Researcher: How does an antibody grip a surface crowded with carboxylates, which are costly to take out of water, when exposed aromatic and sulfur-containing side chains lie among them? That is the problem at this site on an MmcQ/YjbR family DNA-binding protein from Haloprofundus.

The target is: MVYPSAERSGRLSEAFENLVLSWPGVRISHRNGYATYCVGDRPFAVVDGMRLALTDLTSEAREALEKEWFADPFRGETGIVETWATVCISPDELESLLPFVRRSYEMARGVEW

The starting antibody Fv is: VH: DVQLQESGPGLVKPSQSLSLTCTVTGYSITSGHFWNWIRQFPGNKLEWMGYISYSGSTGYNPSLKSRISITRDTSKNQFFLQLNSVTTEDTATYYCAILRNRTNYWGQGTLVTVSA VL: DIVLTQSPTIMSVSPGEKVTLTCSASSSINNNLLYWYQQKPGSSPKVWIYSTSRLASGVPARFSGSGSGTSYSLTISSMEAEDAASYFCLQTEDLPRTFGGGTKLELK

Predicted structure:
Amino acid sequence: MVYPSAERSGRLSEAFENLVLSWPGVRISHRNGYATYCVGDRPFAVVDGMRLALTDLTSEAREALEKEWFADPFRGETGIVETWATVCISPDELESLLPFVRRSYEMARGVEW
Amino acid sequence: DVQLQESGPGLVKPSQSLSLTCTVTGYSITSGHFWNWIRQFPGNKLEWMGYISYSGSTGYNPSLKSRISITRDTSKNQFFLQLNSVTTEDTATYYCAILRNRTNYWGQGTLVTVSA
Amino acid sequence: DIVLTQSPTIMSVSPGEKVTLTCSASSSINNNLLYWYQQKPGSSPKVWIYSTSRLASGVPARFSGSGSGTSYSLTISSMEAEDAASYFCLQTEDLPRTFGGGTKLELK
Repeated sequence: MVYPSAERSGRLSEAFENLVLSWPGVRISHRNGYATYCVGDRPFAVVDGMRLALTDLTSEAREALEKEWFADPFRGETGIVETWATVCISPDELESLLPFVRRSYEMARGVEW
Repeated sequence: DVQLQESGPGLVKPSQSLSLTCTVTGYSITSGHFWNWIRQFPGNKLEWMGYISYSGSTGYNPSLKSRISITRDTSKNQFFLQLNSVTTEDTATYYCAILRNRTNYWGQGTLVTVSA
Repeated sequence: DIVLTQSPTIMSVSPGEKVTLTCSASSSINNNLLYWYQQKPGSSPKVWIYSTSRLASGVPARFSGSGSGTSYSLTISSMEAEDAASYFCLQTEDLPRTFGGGTKLELK
């Protein structure tokens, strides 16, 4: 069994953990094979390979993200989640999405909205 | 309506430094994105030179690392390229750009010729 | 560095013909991070295809993209005059970002 890109596909989840794991209340669970980042019971992000899905954006934030990035609905094994804004990025680009990651996190946390 | 516009001298002598300005309108360079310099040589080859991020961090192409500096002035919403010790091989059209965004945010480019 | 090789450098094609442009990578790339740019003379490059196969806004449906690993292609099902341009692949998986050398597509 050969996984030539296994180390490369894990790079985004490692970078994302390093970015958010110190934020209050963040925990990681694995659901349906995806690394799911939650605050309490509420997910705010999913990482799968080089895909980052932000799962708790308002429609206004999602529209803003779609103006700036190629963002698509999340396409999972069991179907499409239309409300998850999914971007494809390398780990070195993660900082550029921080404003949107923070907005998803804060919505899931319930602090600003 | 983000716009990027390159400016600077079009002619530079060998061994001197090349200095260019990218002026950004319609978006604050501290609000997001990586702000890139890319050049296109005669013969059309494109080379990514480096970036400055919205937070001020930089990344450079290793082929240029000893000669390149990218800085910014956030009060003017501008970022800058300096390339030291130029040779005729640095003759190119220089672009400032945001890569990978849905809207094509590249400047129109500025030709810099390095000639004695 | 991930080297992207495009061949041929120049391709001349008659209207209505199918066009296939290739981009080969020196190492495997996650195909979500492979792009194609179109550039017309006097203009800056424009993103044309993202994530290997997804068309940017306004790109005609006659364009398609495919590939994985080290082998990628851009296809035009039927050449139109407006498709004459240079086409570049780009990878964004690693720093430095690297472009292919480009293929200039000309109308015969």

Modeller: The structures and binding effects are plausible, but they are computed, not measured. H: and L: mark the antibody's heavy and light chains, and target residues have no prefix. Numbering is sequential along each chain. Each trial starts from the best design so far, the parent sequence.

Researcher: What happens with R to K at position L:54 and E to Y at position L:93?

Modeller: L:R54, in CDR-L2, forms a salt bridge with D72, close to the like-charged R75. L:E93, in CDR-L3, pairs with R8 and R11 and touches M50. The variant is predicted to bind far worse and has no reliable pose. Losing the negative charge beside the target's arginines may matter, but either mutation could be responsible.

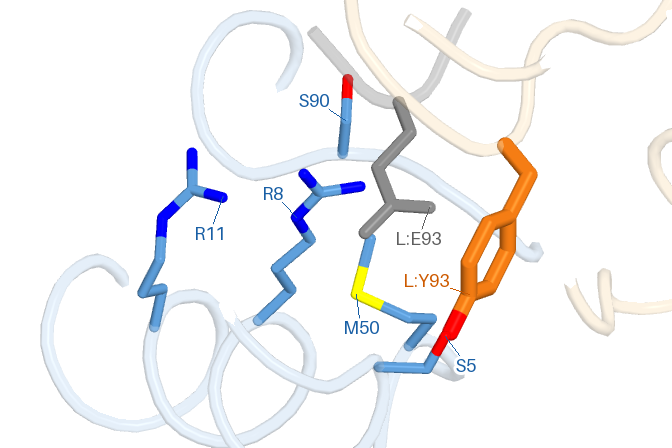
E to Y at position L:93 near R8, R11 and M50, with the old side chain gray, the new one orange and target residues blue. Each close-up shows one of several predicted models, with close polar atoms joined by dashes; the discussion ignores those that don't recur across predictions.

Researcher: And L to I at position L:33, with Y to E at position L:50?

Modeller: L:L33, in CDR-L1, rests against M50, C88, I89 and S90. The framework residue L:Y50 lies against F70 and hydrogen-bonds to D72. This pair is far inferior by the score, and its placement is uncertain. Glutamate probably repels D72, while isoleucine's branching may fit poorly.

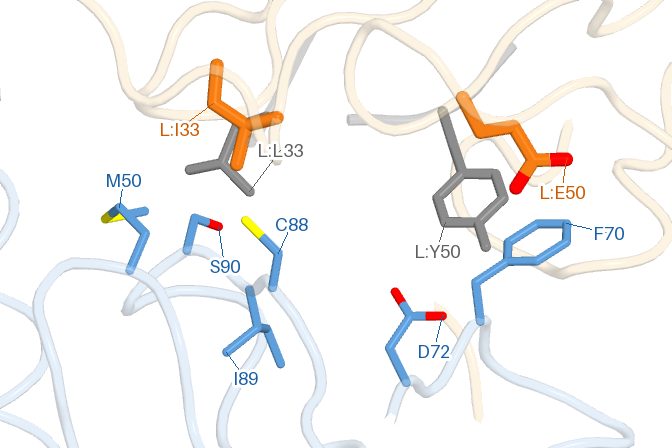
L to I at position L:33 and Y to E at position L:50, with M50, F70, D72 and C88.

Researcher: What about R to G at position H:100?

Modeller: This CDR-H3 arginine makes a salt bridge with E93 and a hydrogen bond to the C88 backbone. The mutation is predicted to impair binding severely, leaving no dependable pose. Besides removing those contacts, glycine may make the loop too flexible.

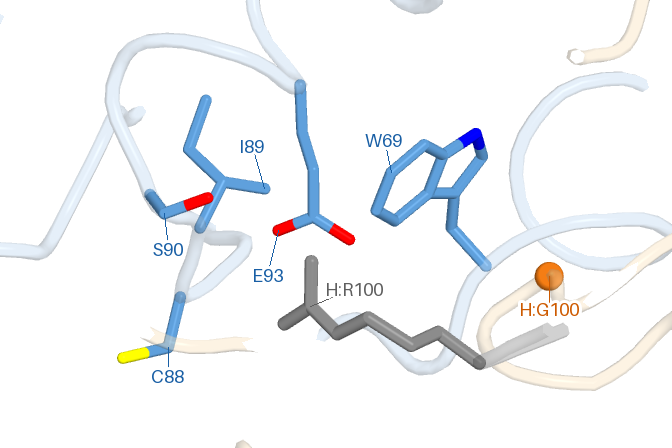
R to G at position H:100, with W69, C88 and E93.

Researcher: What does Y to S at position L:50 do alone?

Modeller: It replaces the tyrosine that meets F70 and D72, and the variant is less likely to bind, by the model. Serine still touches F70 but loses the D72 hydrogen bond, suggesting that a hydroxyl needs the ring's reach here.

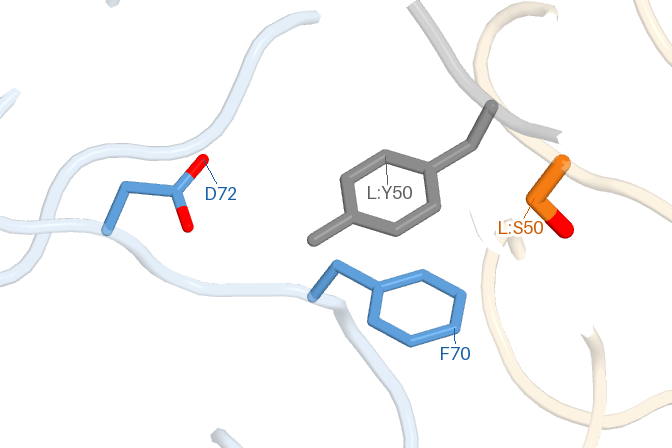
Y to S at position L:50, beside F70 and D72.

Researcher: And S to V at position H:57?

Modeller: H:S57, in CDR-H2, hydrogen-bonds to E95. The variant is predicted to bind worse. Valine only grazes E95, and hydrogen bonds to E68 and D72 disappear elsewhere. A nonpolar group is probably a poor replacement for the carboxylate's hydroxyl partner.

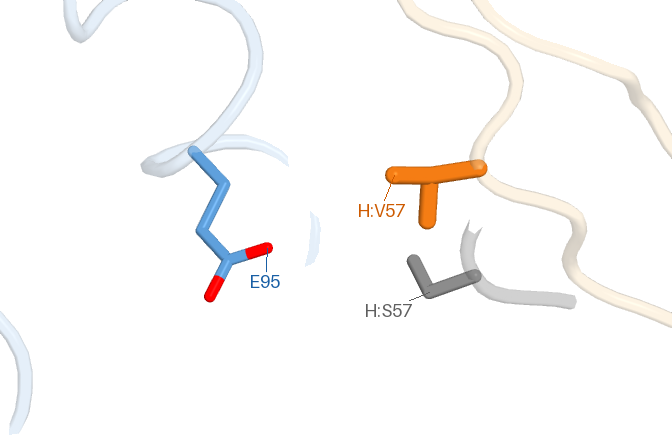
S to V at position H:57, beside E95.

Researcher: How about R to V at position H:102 with R to N at position L:97?

Modeller: H:R102, in CDR-H3, hydrogen-bonds to the backbone of E66 and A71 and leans on F70. L:R97, in CDR-L3, forms salt bridges with D92 and E93. By the model, this variant is far less likely to bind. No trustworthy pose emerges, but shorter, neutral residues plausibly lack the reach and charge for this acidic surface.

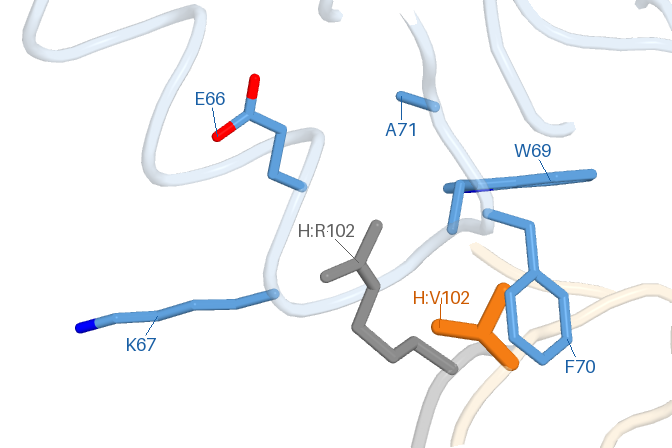
R to V at position H:102, overlaid on the parent's pose, with E66, F70 and A71.

Researcher: What comes of F to Y at position H:34 and R to V at position H:100?

Modeller: H:F34, in CDR-H1, sits against E93 and S96, while H:R100 engages E93 and the C88 backbone. Together the mutations are predicted to improve binding, and both enter the parent sequence. H:Y34 keeps the packing and adds hydrogen bonds to E95 and the D92 backbone. H:V100 has no stable target contact, so the arginine's contacts are dispensable in this combination. The new hydroxyl may compensate, or valine may support the loop better than glycine does.

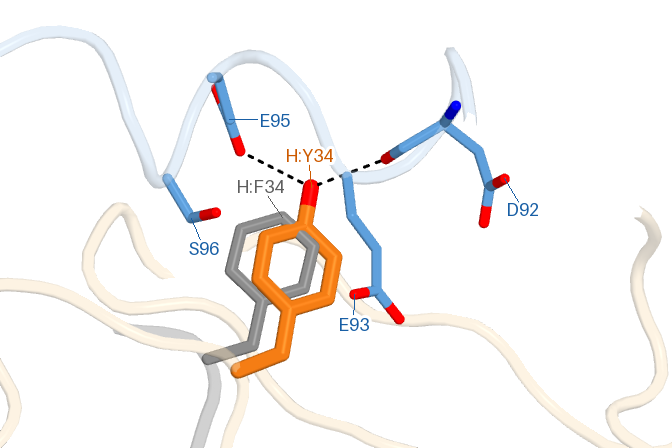
F to Y at position H:34, with D92, E93, E95 and S96.

Researcher: And Y to G at position H:34, with N to Y at position L:30?

Modeller: H:Y34 makes the contacts just described, and L:N30, in CDR-L1, touches M50. The result is far inferior by the score, with no clear binding geometry. Removing the ring probably leaves a gap, although added bulk beside M50 could also contribute.

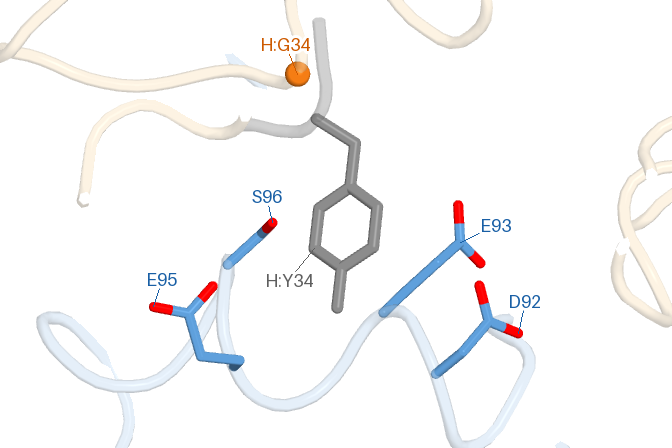
Y to G at position H:34, with D92, E93, E95 and S96.

Researcher: What about H to Y at position H:33 and T to P at position H:103?

Modeller: H:H33, in CDR-H1, hydrogen-bonds to E68 and contacts W69, while H:T103, in CDR-H3, only brushes K67. This variant is predicted to bind better and becomes the parent sequence. Both new residues lie against E68, and the proline also meets K67. Nearby, H:N101 gains contact with W69 and a hydrogen bond to the E68 backbone. Proline may hold the loop in a suitable shape, but its effect cannot be separated from the tyrosine's.

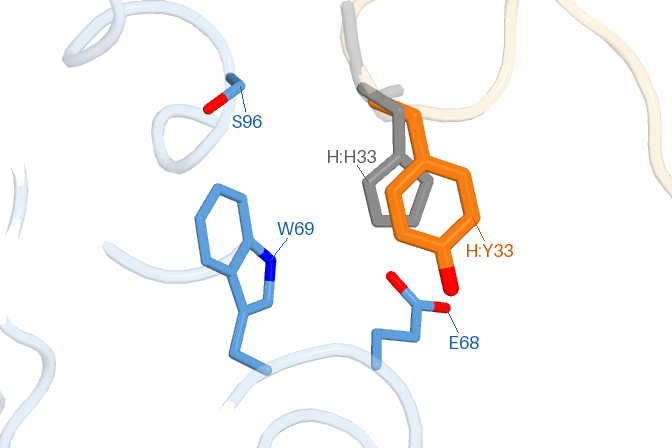
H to Y at position H:33, near E68 and W69.

Researcher: How do V to Y at position H:100 and Y to V at position L:50 fare?

Modeller: H:V100 hardly reaches F70 and E93, whereas L:Y50 engages F70 and D72. The pair is predicted to impair binding greatly. H:Y100 meets W69, but H:R102 loses hydrogen bonds to the backbone of E68 and W69. L:V50 keeps F70 without bonding to D72. The larger residue may disturb CDR-H3, compounding the light chain's loss.

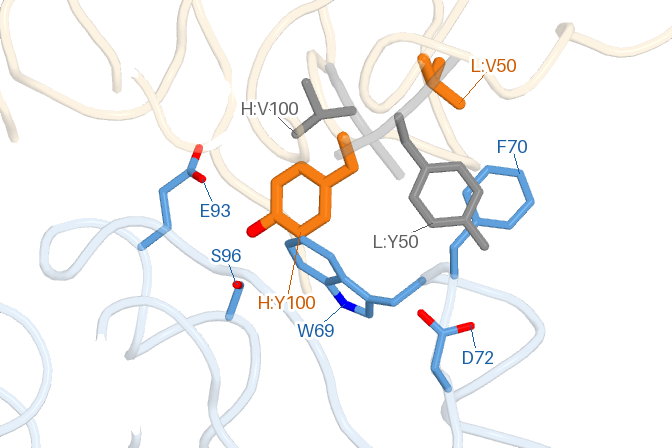
Y to V at position L:50 and V to Y at position H:100, with W69, F70, D72 and E93.

Researcher: Suppose Y to V at position L:50 comes with N to V at position L:30?

Modeller: In the parent sequence, L:N30 touches M50, and L:Y50 meets F70 and D72. The variant is predicted to bind much worse. The pose shifts, L:V30 finds no lasting contact, and L:V50 again retains only F70. Every replacement of L:Y50 so far accompanies a setback, which suggests that its ring and hydroxyl work together.

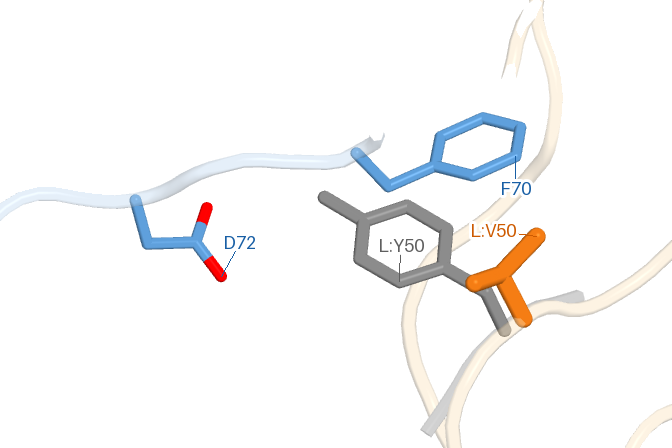
Y to V at position L:50, beside F70 and D72.

Researcher: And L to M at position L:33, with R to A at position L:97?

Modeller: L:L33 covers the patch around M50 and C88. L:R97 pairs with D92 and E93 and now also hydrogen-bonds to S90. The model makes this variant far less likely to bind and cannot place it reliably. Alanine cannot form those salt bridges, and flexible methionine may fit less snugly, but their shares are unknown.

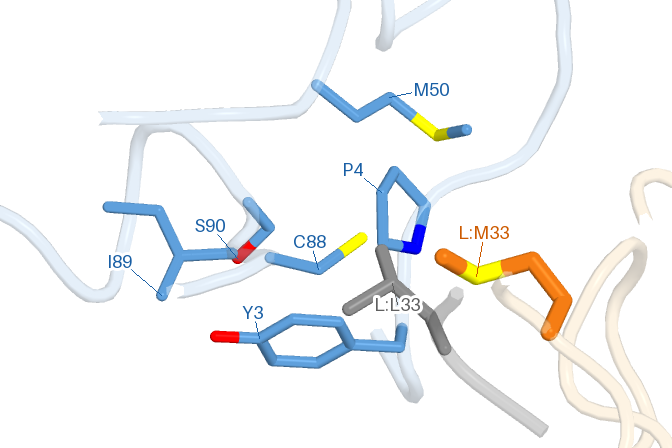
L to M at position L:33, with M50, C88, I89 and S90.

Researcher: What does Y to F at position H:54 do?

Modeller: H:Y54, in CDR-H2, rests on E95 and S96 and hydrogen-bonds to the E95 backbone. The variant is superior by the score and becomes the parent sequence. Phenylalanine keeps the packing without that bond, and H:Y51 gains a hydrogen bond to D92. Perhaps the hydroxyl does not repay the cost of leaving water, or its removal lets the loop settle differently.

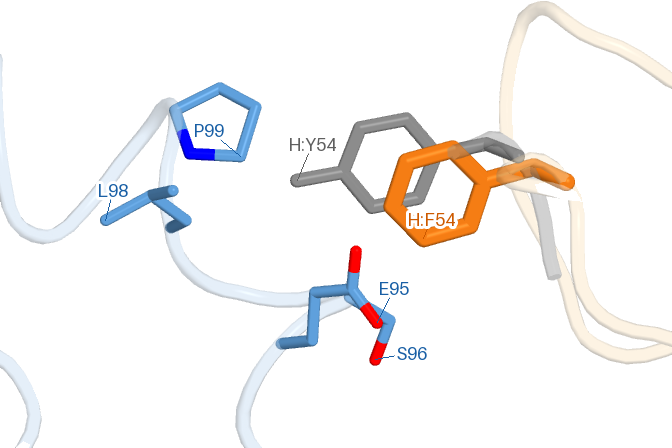
Y to F at position H:54, with E95, S96, L98 and P99.

Researcher: What about F to Y at position H:54, together with P to E at position H:103?

Modeller: H:F54 contacts E95 and S96, and H:P103 lies against E68. These mutations are predicted to impair binding sharply, and the pose is unresolved. Restoring tyrosine presumably gives back the previous gain, while glutamate may both loosen the loop and repel E68.

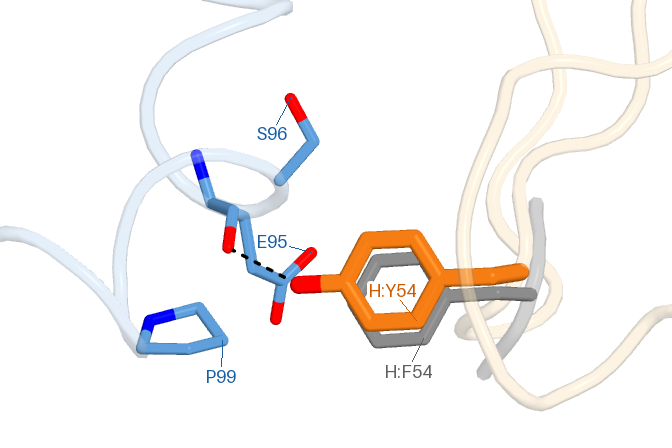
F to Y at position H:54, with E95, S96 and P99.

Researcher: And Y to S at position H:33, with N to I at position H:101?

Modeller: H:Y33 sits against E68, while H:N101 hydrogen-bonds to its backbone and touches W69. This variant is predicted to bind far worse. Serine merely skims S96, and isoleucine contacts E68 and W69 without the hydrogen bond. H:Y51 and H:S55 also lose their bonds to D92 and E95. Nonpolar contact seems not to make up for the combined losses.

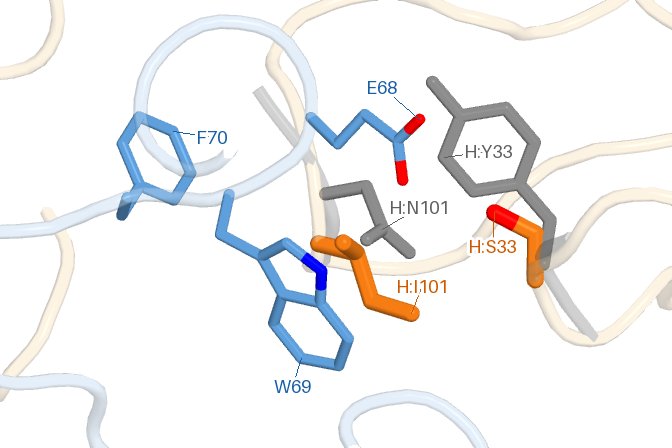
N to I at position H:101 and Y to S at position H:33, with E68, W69 and F70.

Researcher: What happens with Y to L at position H:27 and R to N at position L:54?

Modeller: H:Y27, in CDR-H1, now scarcely meets E68, while L:R54 pairs with D72. The variant is inferior by the score. Leucine makes no persistent contact, asparagine only just reaches D72, and the H:Y51 and H:S55 hydrogen bonds are lost. The missing salt bridge is a likely cause, though it is not isolated.

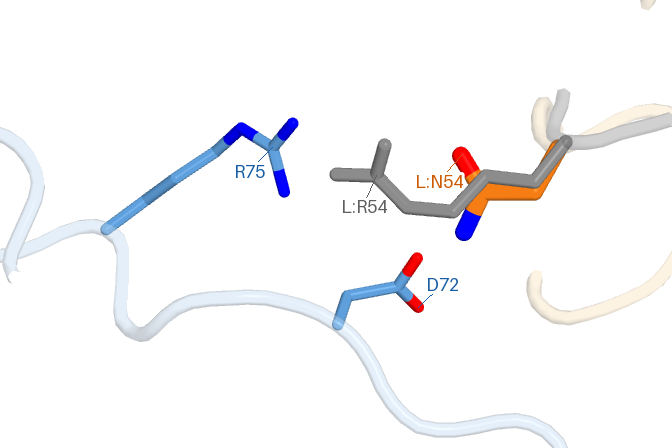
R to N at position L:54, near D72 and R75.

Researcher: Which design is best overall?

Modeller: It carries H to Y at position H:33, F to Y at position H:34, Y to F at position H:54, R to V at position H:100 and T to P at position H:103, with the light chain unchanged. It is predicted to bind far better than the start, with a confidently modelled interface.

Its sequence is: VH: DVQLQESGPGLVKPSQSLSLTCTVTGYSITSGYYWNWIRQFPGNKLEWMGYISFSGSTGYNPSLKSRISITRDTSKNQFFLQLNSVTTEDTATYYCAILVNRPNYWGQGTLVTVSA VL: DIVLTQSPTIMSVSPGEKVTLTCSASSSINNNLLYWYQQKPGSSPKVWIYSTSRLASGVPARFSGSGSGTSYSLTISSMEAEDAASYFCLQTEDLPRTFGGGTKLELK

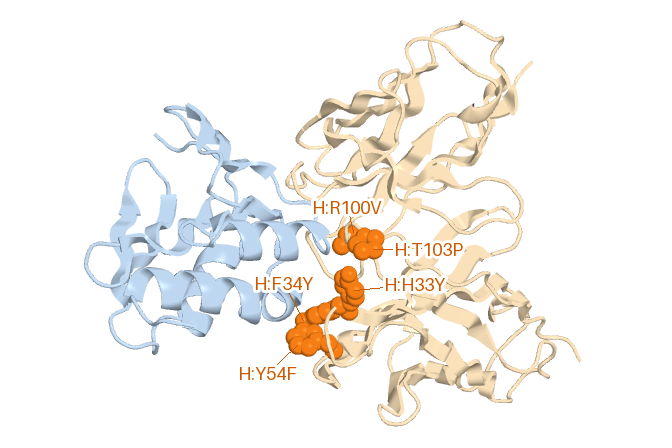
The whole final complex, with the target pale blue, the binder pale orange and side chains that differ from the start as orange spheres.

Researcher: What does this target want from a binder?

Modeller: Along the acidic stretch from D92 to S96, the predictions favor positive charge at L:97, hydroxyl donors at H:34, H:51, H:55 and probably H:57, and a plain aromatic ring at H:54. From E66 to F70, they favor hydrogen bonds to the target's backbone from H:N101 and H:R102, with H:Y33 and H:P103 against E68. Compact valine appears adequate at H:100.

In the light chain, they favor tyrosine at L:50 to span F70 and D72, arginine at L:54 for D72, leucine at L:33 against M50 and C88, and acidic residues at L:93 and L:94 near R11.

Many of these preferences rest on paired mutations and remain tentative. The predictions argue most directly against glycine at H:100, valine at H:57 and shortening L:Y50, and less directly against bulk at H:100, stripping the rings from H:33 and H:34, or placing new carboxylates beside E68 and D72.